Design review of a minibinder against a Rhodopirellula europaea cytoskeleton assembly control protein

A lone phenylalanine sat among leucines and a valine on the last helix of the target, a cytoskeleton assembly control protein from Rhodopirellula europaea, or possibly one domain of it. The site extended from that helix to a neighbouring strand and loops rich in charged residues. All structures here were modelled, and all binding outcomes were predicted from them rather than measured.

Target sequence: MTEKKVAKSVDVLDSTKTRTWIDNTGNWGTDGRLVEVRENEIQILKTNGRTCTVPMERLSEADRAYVDSIRAQVSELLFAMASVD

Starting binder, 94 residues: SYVRRLRRVVRRIFKLVMKLLRKLYKENPEAQEEKRRAERKIKRSARKIYRLIRELEKGKISAKEAKRRIISEMVKILTSGSFFREVIKEMRNQ

Modelled complex:
Amino acid sequence: MTEKKVAKSVDVLDSTKTRTWIDNTGNWGTDGRLVEVRENEIQILKTNGRTCTVPMERLSEADRAYVDSIRAQVSELLFAMASVD
Amino acid sequence: SYVRRLRRVVRRIFKLVMKLLRKLYKENPEAQEEKRRAERKIKRSARKIYRLIRELEKGKISAKEAKRRIISEMVKILTSGSFFREVIKEMRNQ
Repeated sequence: MTEKKVAKSVDVLDSTKTRTWIDNTGNWGTDGRLVEVRENEIQILKTNGRTCTVPMERLSEADRAYVDSIRAQVSELLFAMASVD
Repeated sequence: SYVRRLRRVVRRIFKLVMKLLRKLYKENPEAQEEKRRAERKIKRSARKIYRLIRELEKGKISAKEAKRRIISEMVKILTSGSFFREVIKEMRNQ
């Protein structure tokens, strides 16, 4: 494991890093990063450079929680702060 | 007042993202075309967000639909250069 502090700082800034995505059956998976969140589906940019679109209902519970957390954090950033008067 | 504050939040996030992008590529001058591509994507999404806010203000789109579309565009901005965590941190410190 590299011990470069600068490299670790950059990794902390990359909150949507490549992760392993698993579907709700455990039989499908891919490595990639989240690049788009739609109402009922997401888009993943795979490590091979291709994208795939996955319905939210096909995600494992852990991956769905991850997407929901991203959506919630962005919503709070935009709308909770704007609501304060 | 709500719409005005939402515009200001979006503008601050956009400025932070552009600042972080400049920092990222300051140490990588050989990647300037990649920087320009990221800038174009970020600016395109920001323009869409401002348009959605205007449509919301005019009552041409529901608040639910506007929020959904704005969140989608903001995720694109925040994932374009791995800025998500730093932007959250900086916005909370204000």

The binder met the site with its first, third and fourth helices. Each variant carried replacements in the binder and was compared with the template, the best design up to that point.

The first variant was I88→V, on the fourth helix, where isoleucine had rested against target L77. Predicted affinity was essentially unchanged, and the template stayed. Valine only grazed target Q73 and L77, suggesting that close packing here added little.

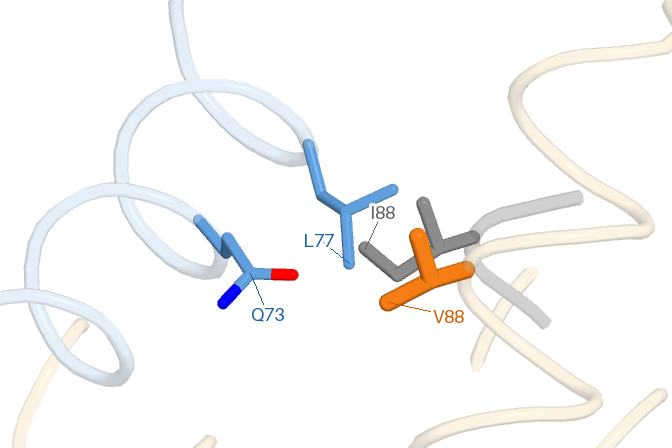
I88→V near target Q73 and L77, with the old side chain gray, the new one orange and target residues blue. These views use one predicted model apiece and draw its polar contacts as dashes; some don't hold up in repeat predictions, and the text doesn't count them.

R5→Q, K76→Y and F83→I came together. R5 had hydrogen-bonded to the backbone of target A82 and S83, K76 had formed a salt bridge with target E36, and F83 had brushed target L13. The modelled interaction got weaker, and the set was dropped. Q5 merely touched target A82, while Y76 lay against target E36 and R38 with no charge to offer. The lost polar bonds may have been the cost, though no replacement was isolated.

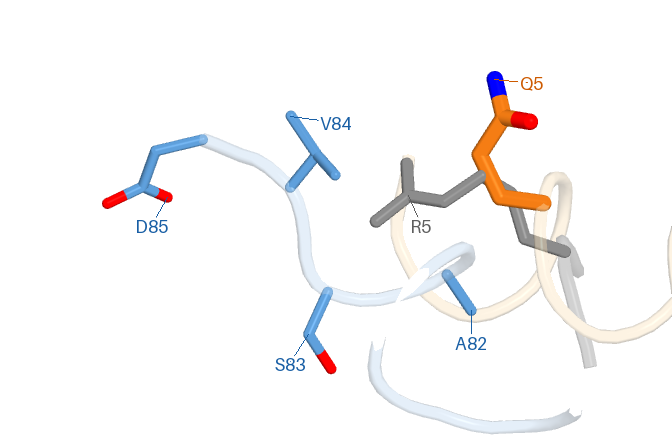
R5→Q with target A82, S83, V84 and D85.

Another variant combined Y2→A, I13→L and R92→N. On the first helix, Y2 had contacted target A82 and S83, and I13 target L77; R92, on the fourth, had hardly reached the target. By the model, this design was far less likely to bind, and it was discarded. No reliable binding arrangement emerged. Removing the tyrosine ring was one possible cause among the three.

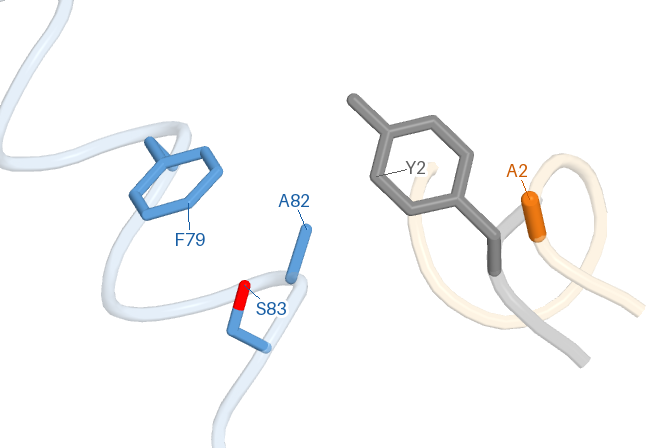
Y2→A with target F79, A82 and S83.

V87→W changed a fourth-helix valine that had only skimmed target L77. Predicted affinity fell steeply, so valine stayed. The model could not place the binder with confidence, perhaps because the bulky indole found no room between the helices.

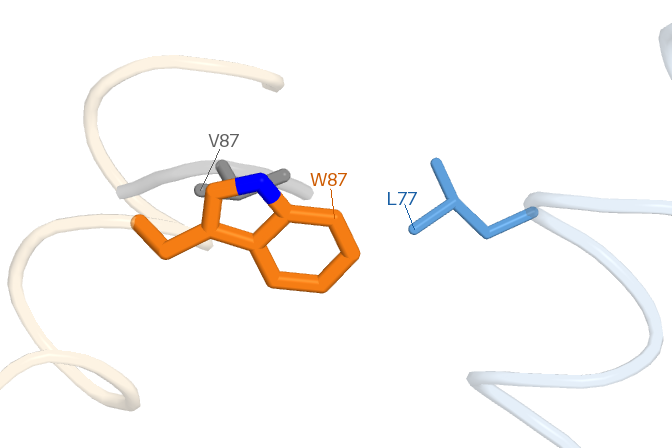
V87→W beside target L77, with the variant laid onto the earlier design's pose.

Next came L6→I, I71→L and R92→K. L6 had nestled against target L78, F79 and A82, and I71, on the third helix, against target V74, S75 and F79; R92 was peripheral. The modelled interface deteriorated, and the template was retained. I6 kept only target F79, L71 lost that ring, and binder T79 lost its backbone hydrogen bond to target R33. Side-chain shape may have mattered even at equal size, but the effects could not be separated.

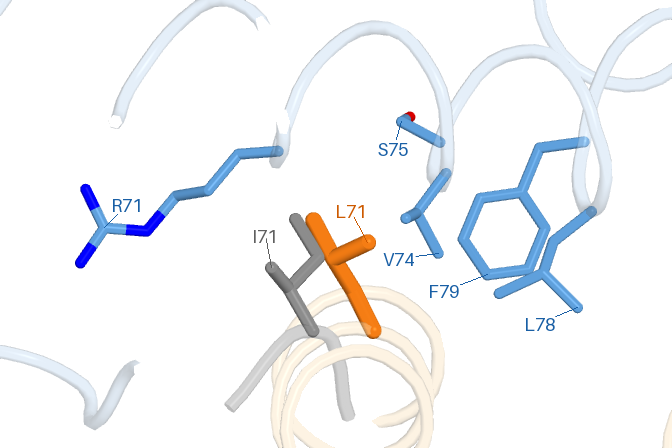
I71→L among target R71, V74, S75, L78 and F79.

I71→T was paired with L78→P, both on the third helix. I71 had covered target V74, S75 and F79, whereas binder L78 had lightly touched target V74 and L77. The variant was expected to be a much weaker binder and was set aside. It yielded no dependable complex. Proline lacks the backbone amide hydrogen that a helix needs, making it the likelier culprit.

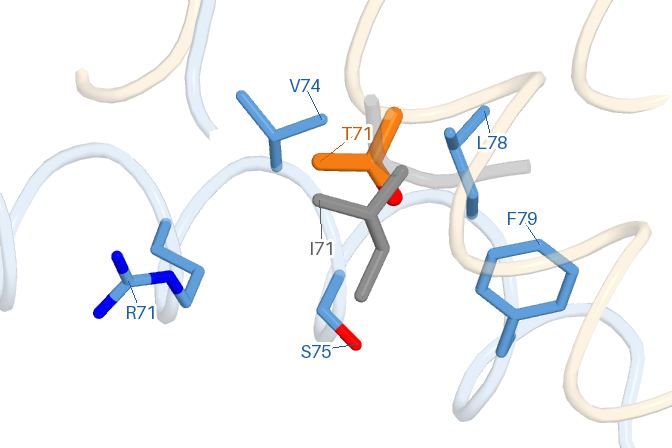
I71→T among target R71, V74, S75, L78 and F79.

S72→E replaced a third-helix serine that had hydrogen-bonded to the backbone of target V37. Predicted affinity rose sharply, and this became the template. Glutamate lay along target R38 and hydrogen-bonded to the backbone of target E39. Its length probably let it reach this loop, where the arginine would suit a negative charge, although no salt bridge appeared.

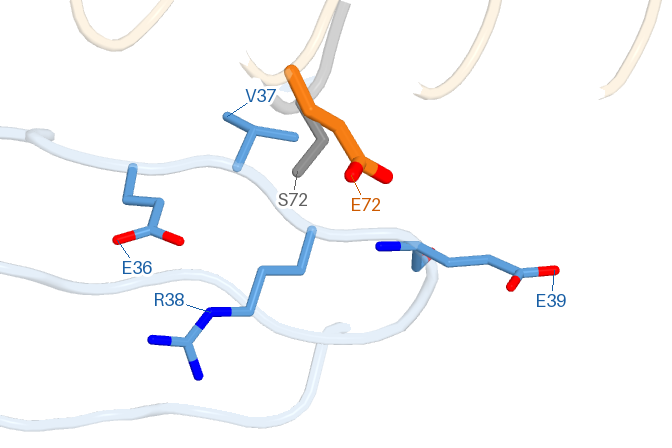
S72→E beside target E36, V37, R38 and E39.

L6→E, E72→D and F83→D followed. L6 had sat against target L78, F79 and A82, E72 against the target's R38 loop, and F83 at the fringe of target S15. The modelled interaction got far weaker, and none was kept. The binder shifted, and E6 had no stable partner, though D72 and D83 formed salt bridges with target R71 and R33 respectively. These pairs probably could not repay putting a charge against a hydrophobic patch and shortening the reach of position 72.

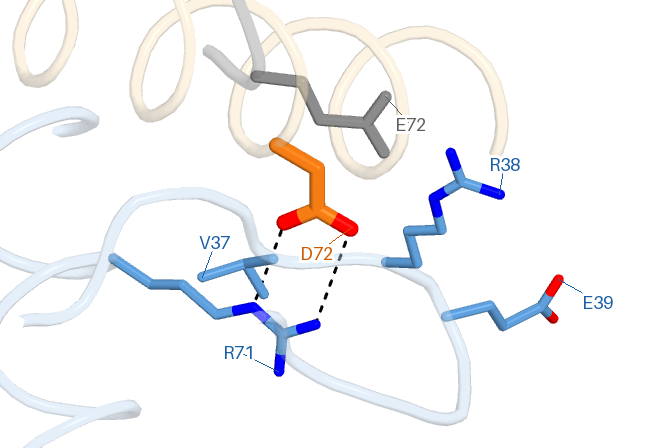
E72→D with target V37, R38, E39 and R71.

M91→V shortened a fourth-helix residue that had leaned on target L77 and M81. The modelled interface held about level, leaving the template as it was. Valine made no lasting contact, so the methionine's packing seemed dispensable.

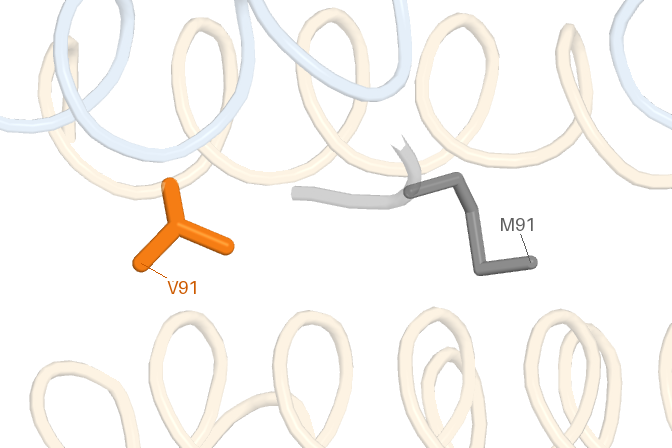
M91→V, with the old binder laid onto the new pose and no target residue close enough to draw.

I13→V and R85→D were tried together. I13 had touched target L77, while R85, on the fourth helix, had no consistent partner. This design was more likely to bind, by the model, and both replacements entered the template. V13 kept its contact. D85 hydrogen-bonded to target S15 through side chain and backbone, and used its own backbone to bond with target D14. That network plausibly outweighed repulsion from D14, though the aspartate was never tested alone.

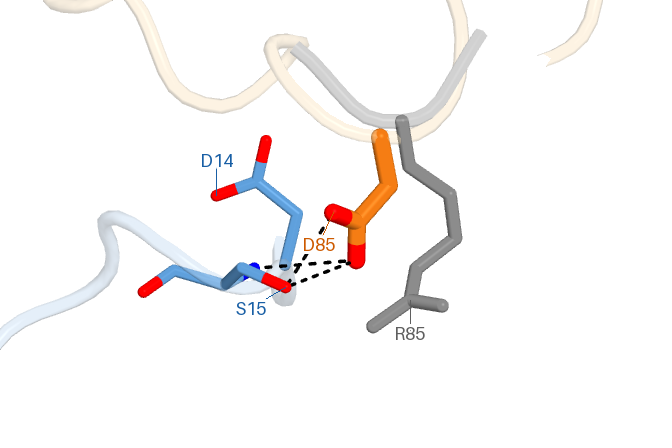
R85→D beside target D14 and S15.

A further variant held R5→Y, N28→S and F84→Y. R5 had bonded to the backbone of target A82, and loop residue N28 had been free of the target. F84, on the fourth helix, had fitted among target T16, I70, Q73 and V74, with its backbone bonded to target D14. Predicted affinity fell a long way, and the variant was rejected. Y5 touched target M81 but lost the hydrogen bond. Y84 bonded to target Q73 but gave up T16, V74 and D14, suggesting that its hydroxyl unseated the ring.

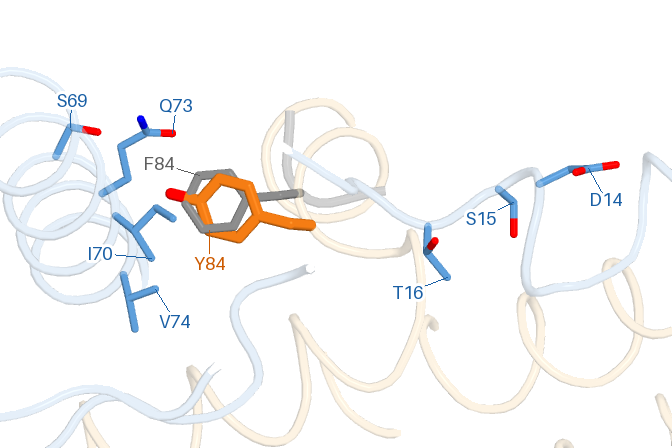
F84→Y with target D14, S15, T16, S69, I70, Q73 and V74.

F84→Y was also combined with Y25→F. F84 had occupied the same hollow, and Y25, on the first helix, had made no steady contact. The modelled interface deteriorated, so the template stood. F25 gained target V12 and L13, but Y84 surrendered the same contacts as before, and binder D85 lost a hydrogen bond to target S15. The repeated pattern pointed to the tyrosine at 84, without isolating it.

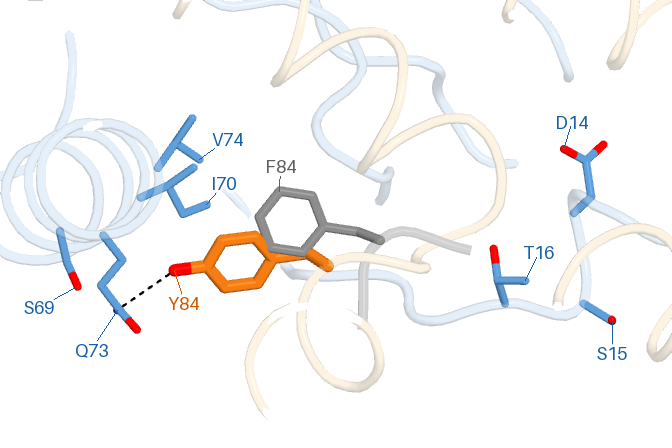
F84→Y with target D14, S15, T16, S69, I70, Q73 and V74.

V9→I enlarged a first-helix residue lying on target L78 and M81. Predicted affinity hardly moved, and the template was unchanged. Isoleucine also reached target A82, so the extra carbon apparently fitted without adding much.

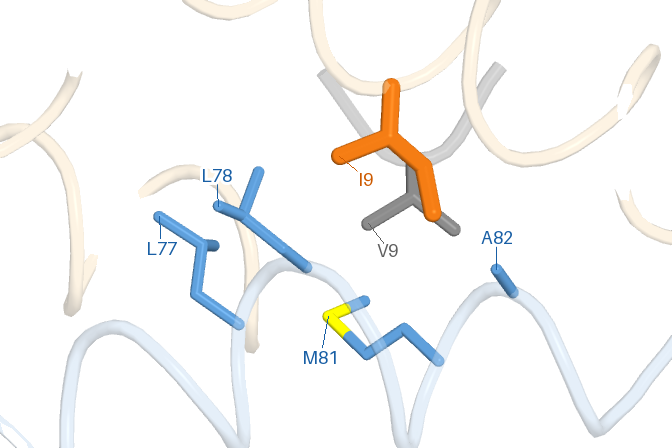
V9→I with target L77, L78, M81 and A82.

E30→F accompanied I88→W. Loop residue E30 had lacked a target partner, and I88 had met target Q73 and L77. The result was expected to be a weaker binder and was not adopted. F30 stayed clear of the target. W88 spread onto target L13 and E76, while binder T79 lost target L34 and binder D85 lost a bond to target S15. The larger ring may have disturbed these neighbours.

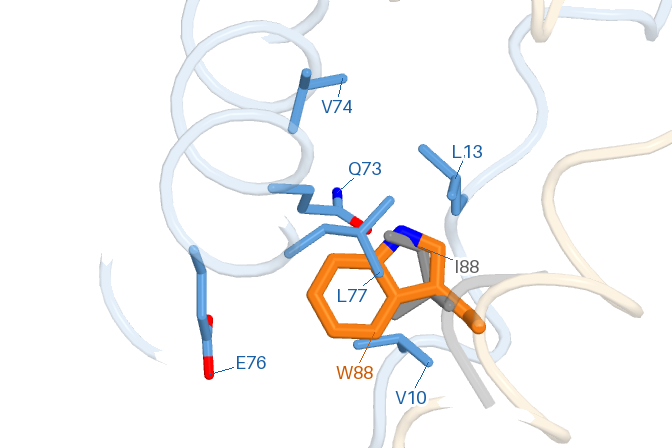
I88→W with target V10, L13, Q73, V74, E76 and L77.

E30→A changed that same unengaged loop residue by itself. The modelled interaction was about as strong as before, and the template remained. Alanine found no partner either, consistent with a position outside the interface.

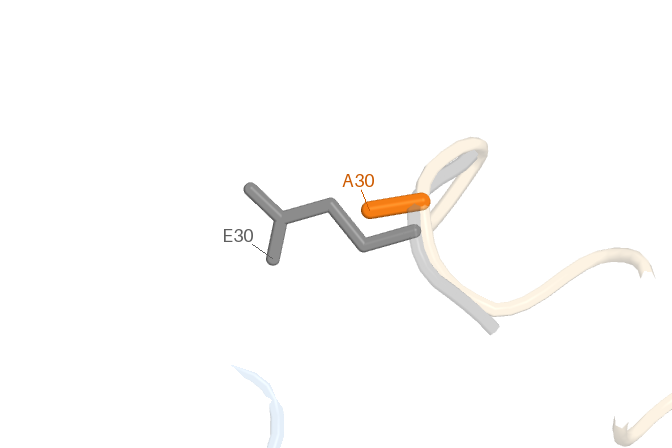
E30→A, with the old binder laid onto the new pose and no target residue close enough to draw.

V9→I, I71→T and M91→V were then combined. V9 had contacted target L78 and M81, I71 target V74, S75 and F79, and M91 target L77 and M81. Predicted affinity rose, and all three went into the template. I9 kept target L78, T71 kept V74 and S75, and V91 kept L77, while binder L78 settled onto target V74. The smaller threonine may have let the third helix sit closer. The other two replacements had been neutral singly, but a joint effect remained possible. Threonine's acceptance here also strengthened the earlier suspicion of proline.

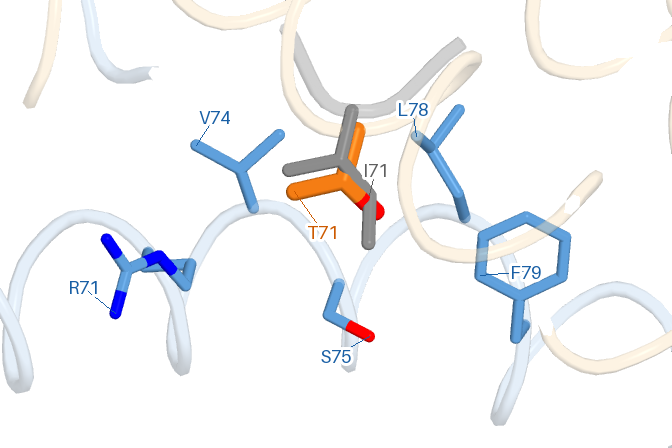
I71→T among target R71, V74, S75, L78 and F79.

L24→I was made alongside F84→S. L24, on the first helix, had no regular target contact, whereas F84 had filled the hollow beside target I70 and V74. By the model, binding became less likely, and both were left behind. Neither new residue engaged the target, the binder moved, and its R68 lost a salt bridge to target E39. Serine was probably too small and polar to anchor the fourth helix.

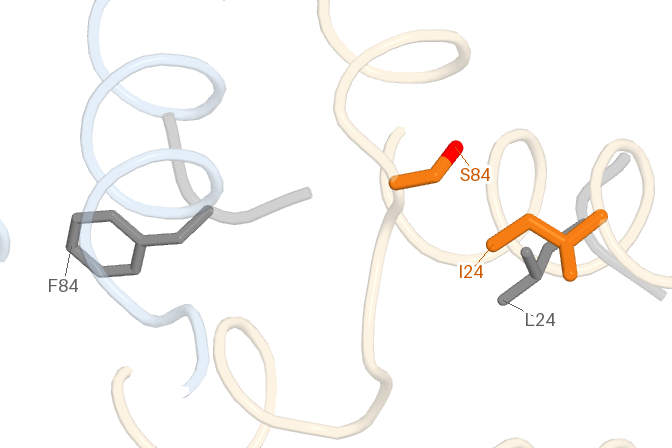
F84→S and L24→I, with the old binder laid onto the new pose and no target residue close enough to draw.

L24→M, R68→Y and V75→A formed another set. L24 had stood apart from the target; on the third helix, R68 had paired with target E39, and V75 had pressed on target V37 and V74. The modelled interface deteriorated badly, and the template was kept. M24 and Y68 had no steady contacts, and A75 scarcely reached the two valines. Losing a salt bridge and hydrophobic packing together likely explained the drop, in unknown shares.

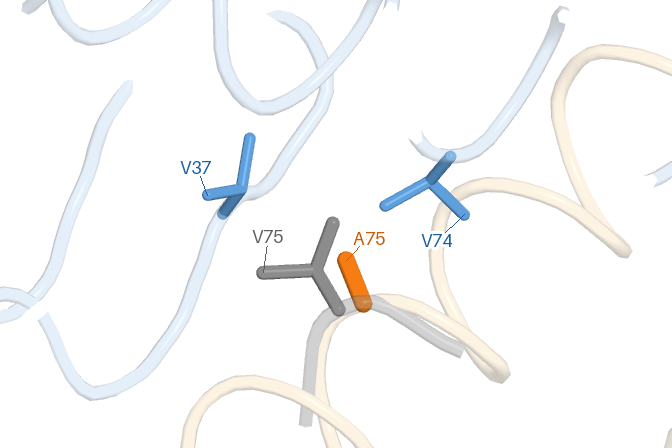
V75→A with target V37 and V74.

E34→F altered a second-helix glutamate with no settled target contact. The variant was expected to be a far weaker binder and was not carried forward. Phenylalanine found no partner either. Binder T79 lost target T16 and L34, and binder F84 lost its backbone bond to target D14, but the contacts did not explain why.

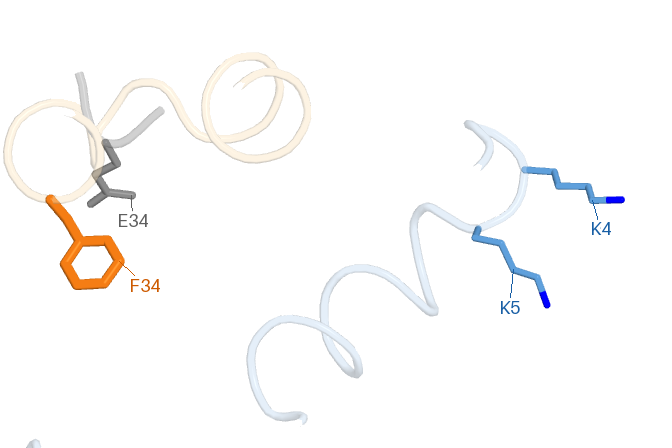
E34→F near target K4 and K5.

The best design overall carried V9→I, I13→V, I71→T, S72→E, R85→D and M91→V. Its modelled interface was confident, and its predicted affinity was far above that of the start.

Final binder: SYVRRLRRIVRRVFKLVMKLLRKLYKENPEAQEEKRRAERKIKRSARKIYRLIRELEKGKISAKEAKRRITEEMVKILTSGSFFDEVIKEVRNQ

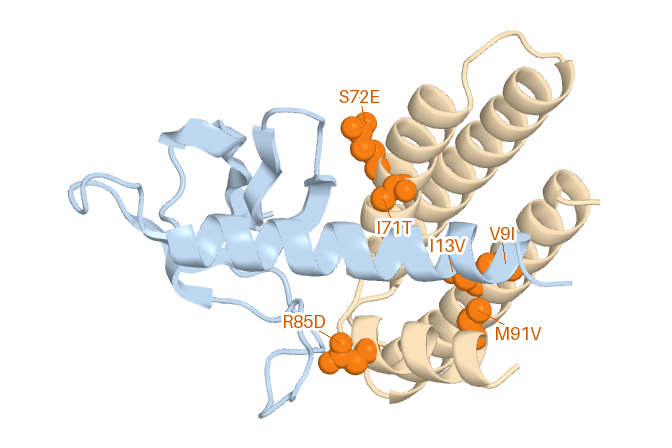
The whole final complex, with the target pale blue, the binder pale orange and side chains that differ from the start as orange spheres.

The predictions favored a hydrophobic centre with well-placed polar edges. Binder Y2, L6, I9, I70, M74, V75 and L78 covered the target's V74, L78 and F79 face, with room for a compact threonine at 71. Phenylalanine at binder position 84 suited the hollow formed by target T16, I70, Q73 and V74 better than tyrosine or serine appeared to. Modest aliphatic residues at binder positions 88 and 91 sufficed against target L77.

At the edges, the clearest predicted gain came from binder E72 reaching target R38 and the E39 backbone. The favored designs also kept binder R68 and K76 opposite target E39 and E36, binder T79 bonded along the target strand, and binder D85 bonded to the target's D14 and S15 loop. The predictions argued against tryptophan at binder position 87 and phenylalanine at 34. Less certainly, because these came with other replacements, they argued against tryptophan at 88, a charge at 6, proline in the third helix, and trimming Y2 or V75 to alanine.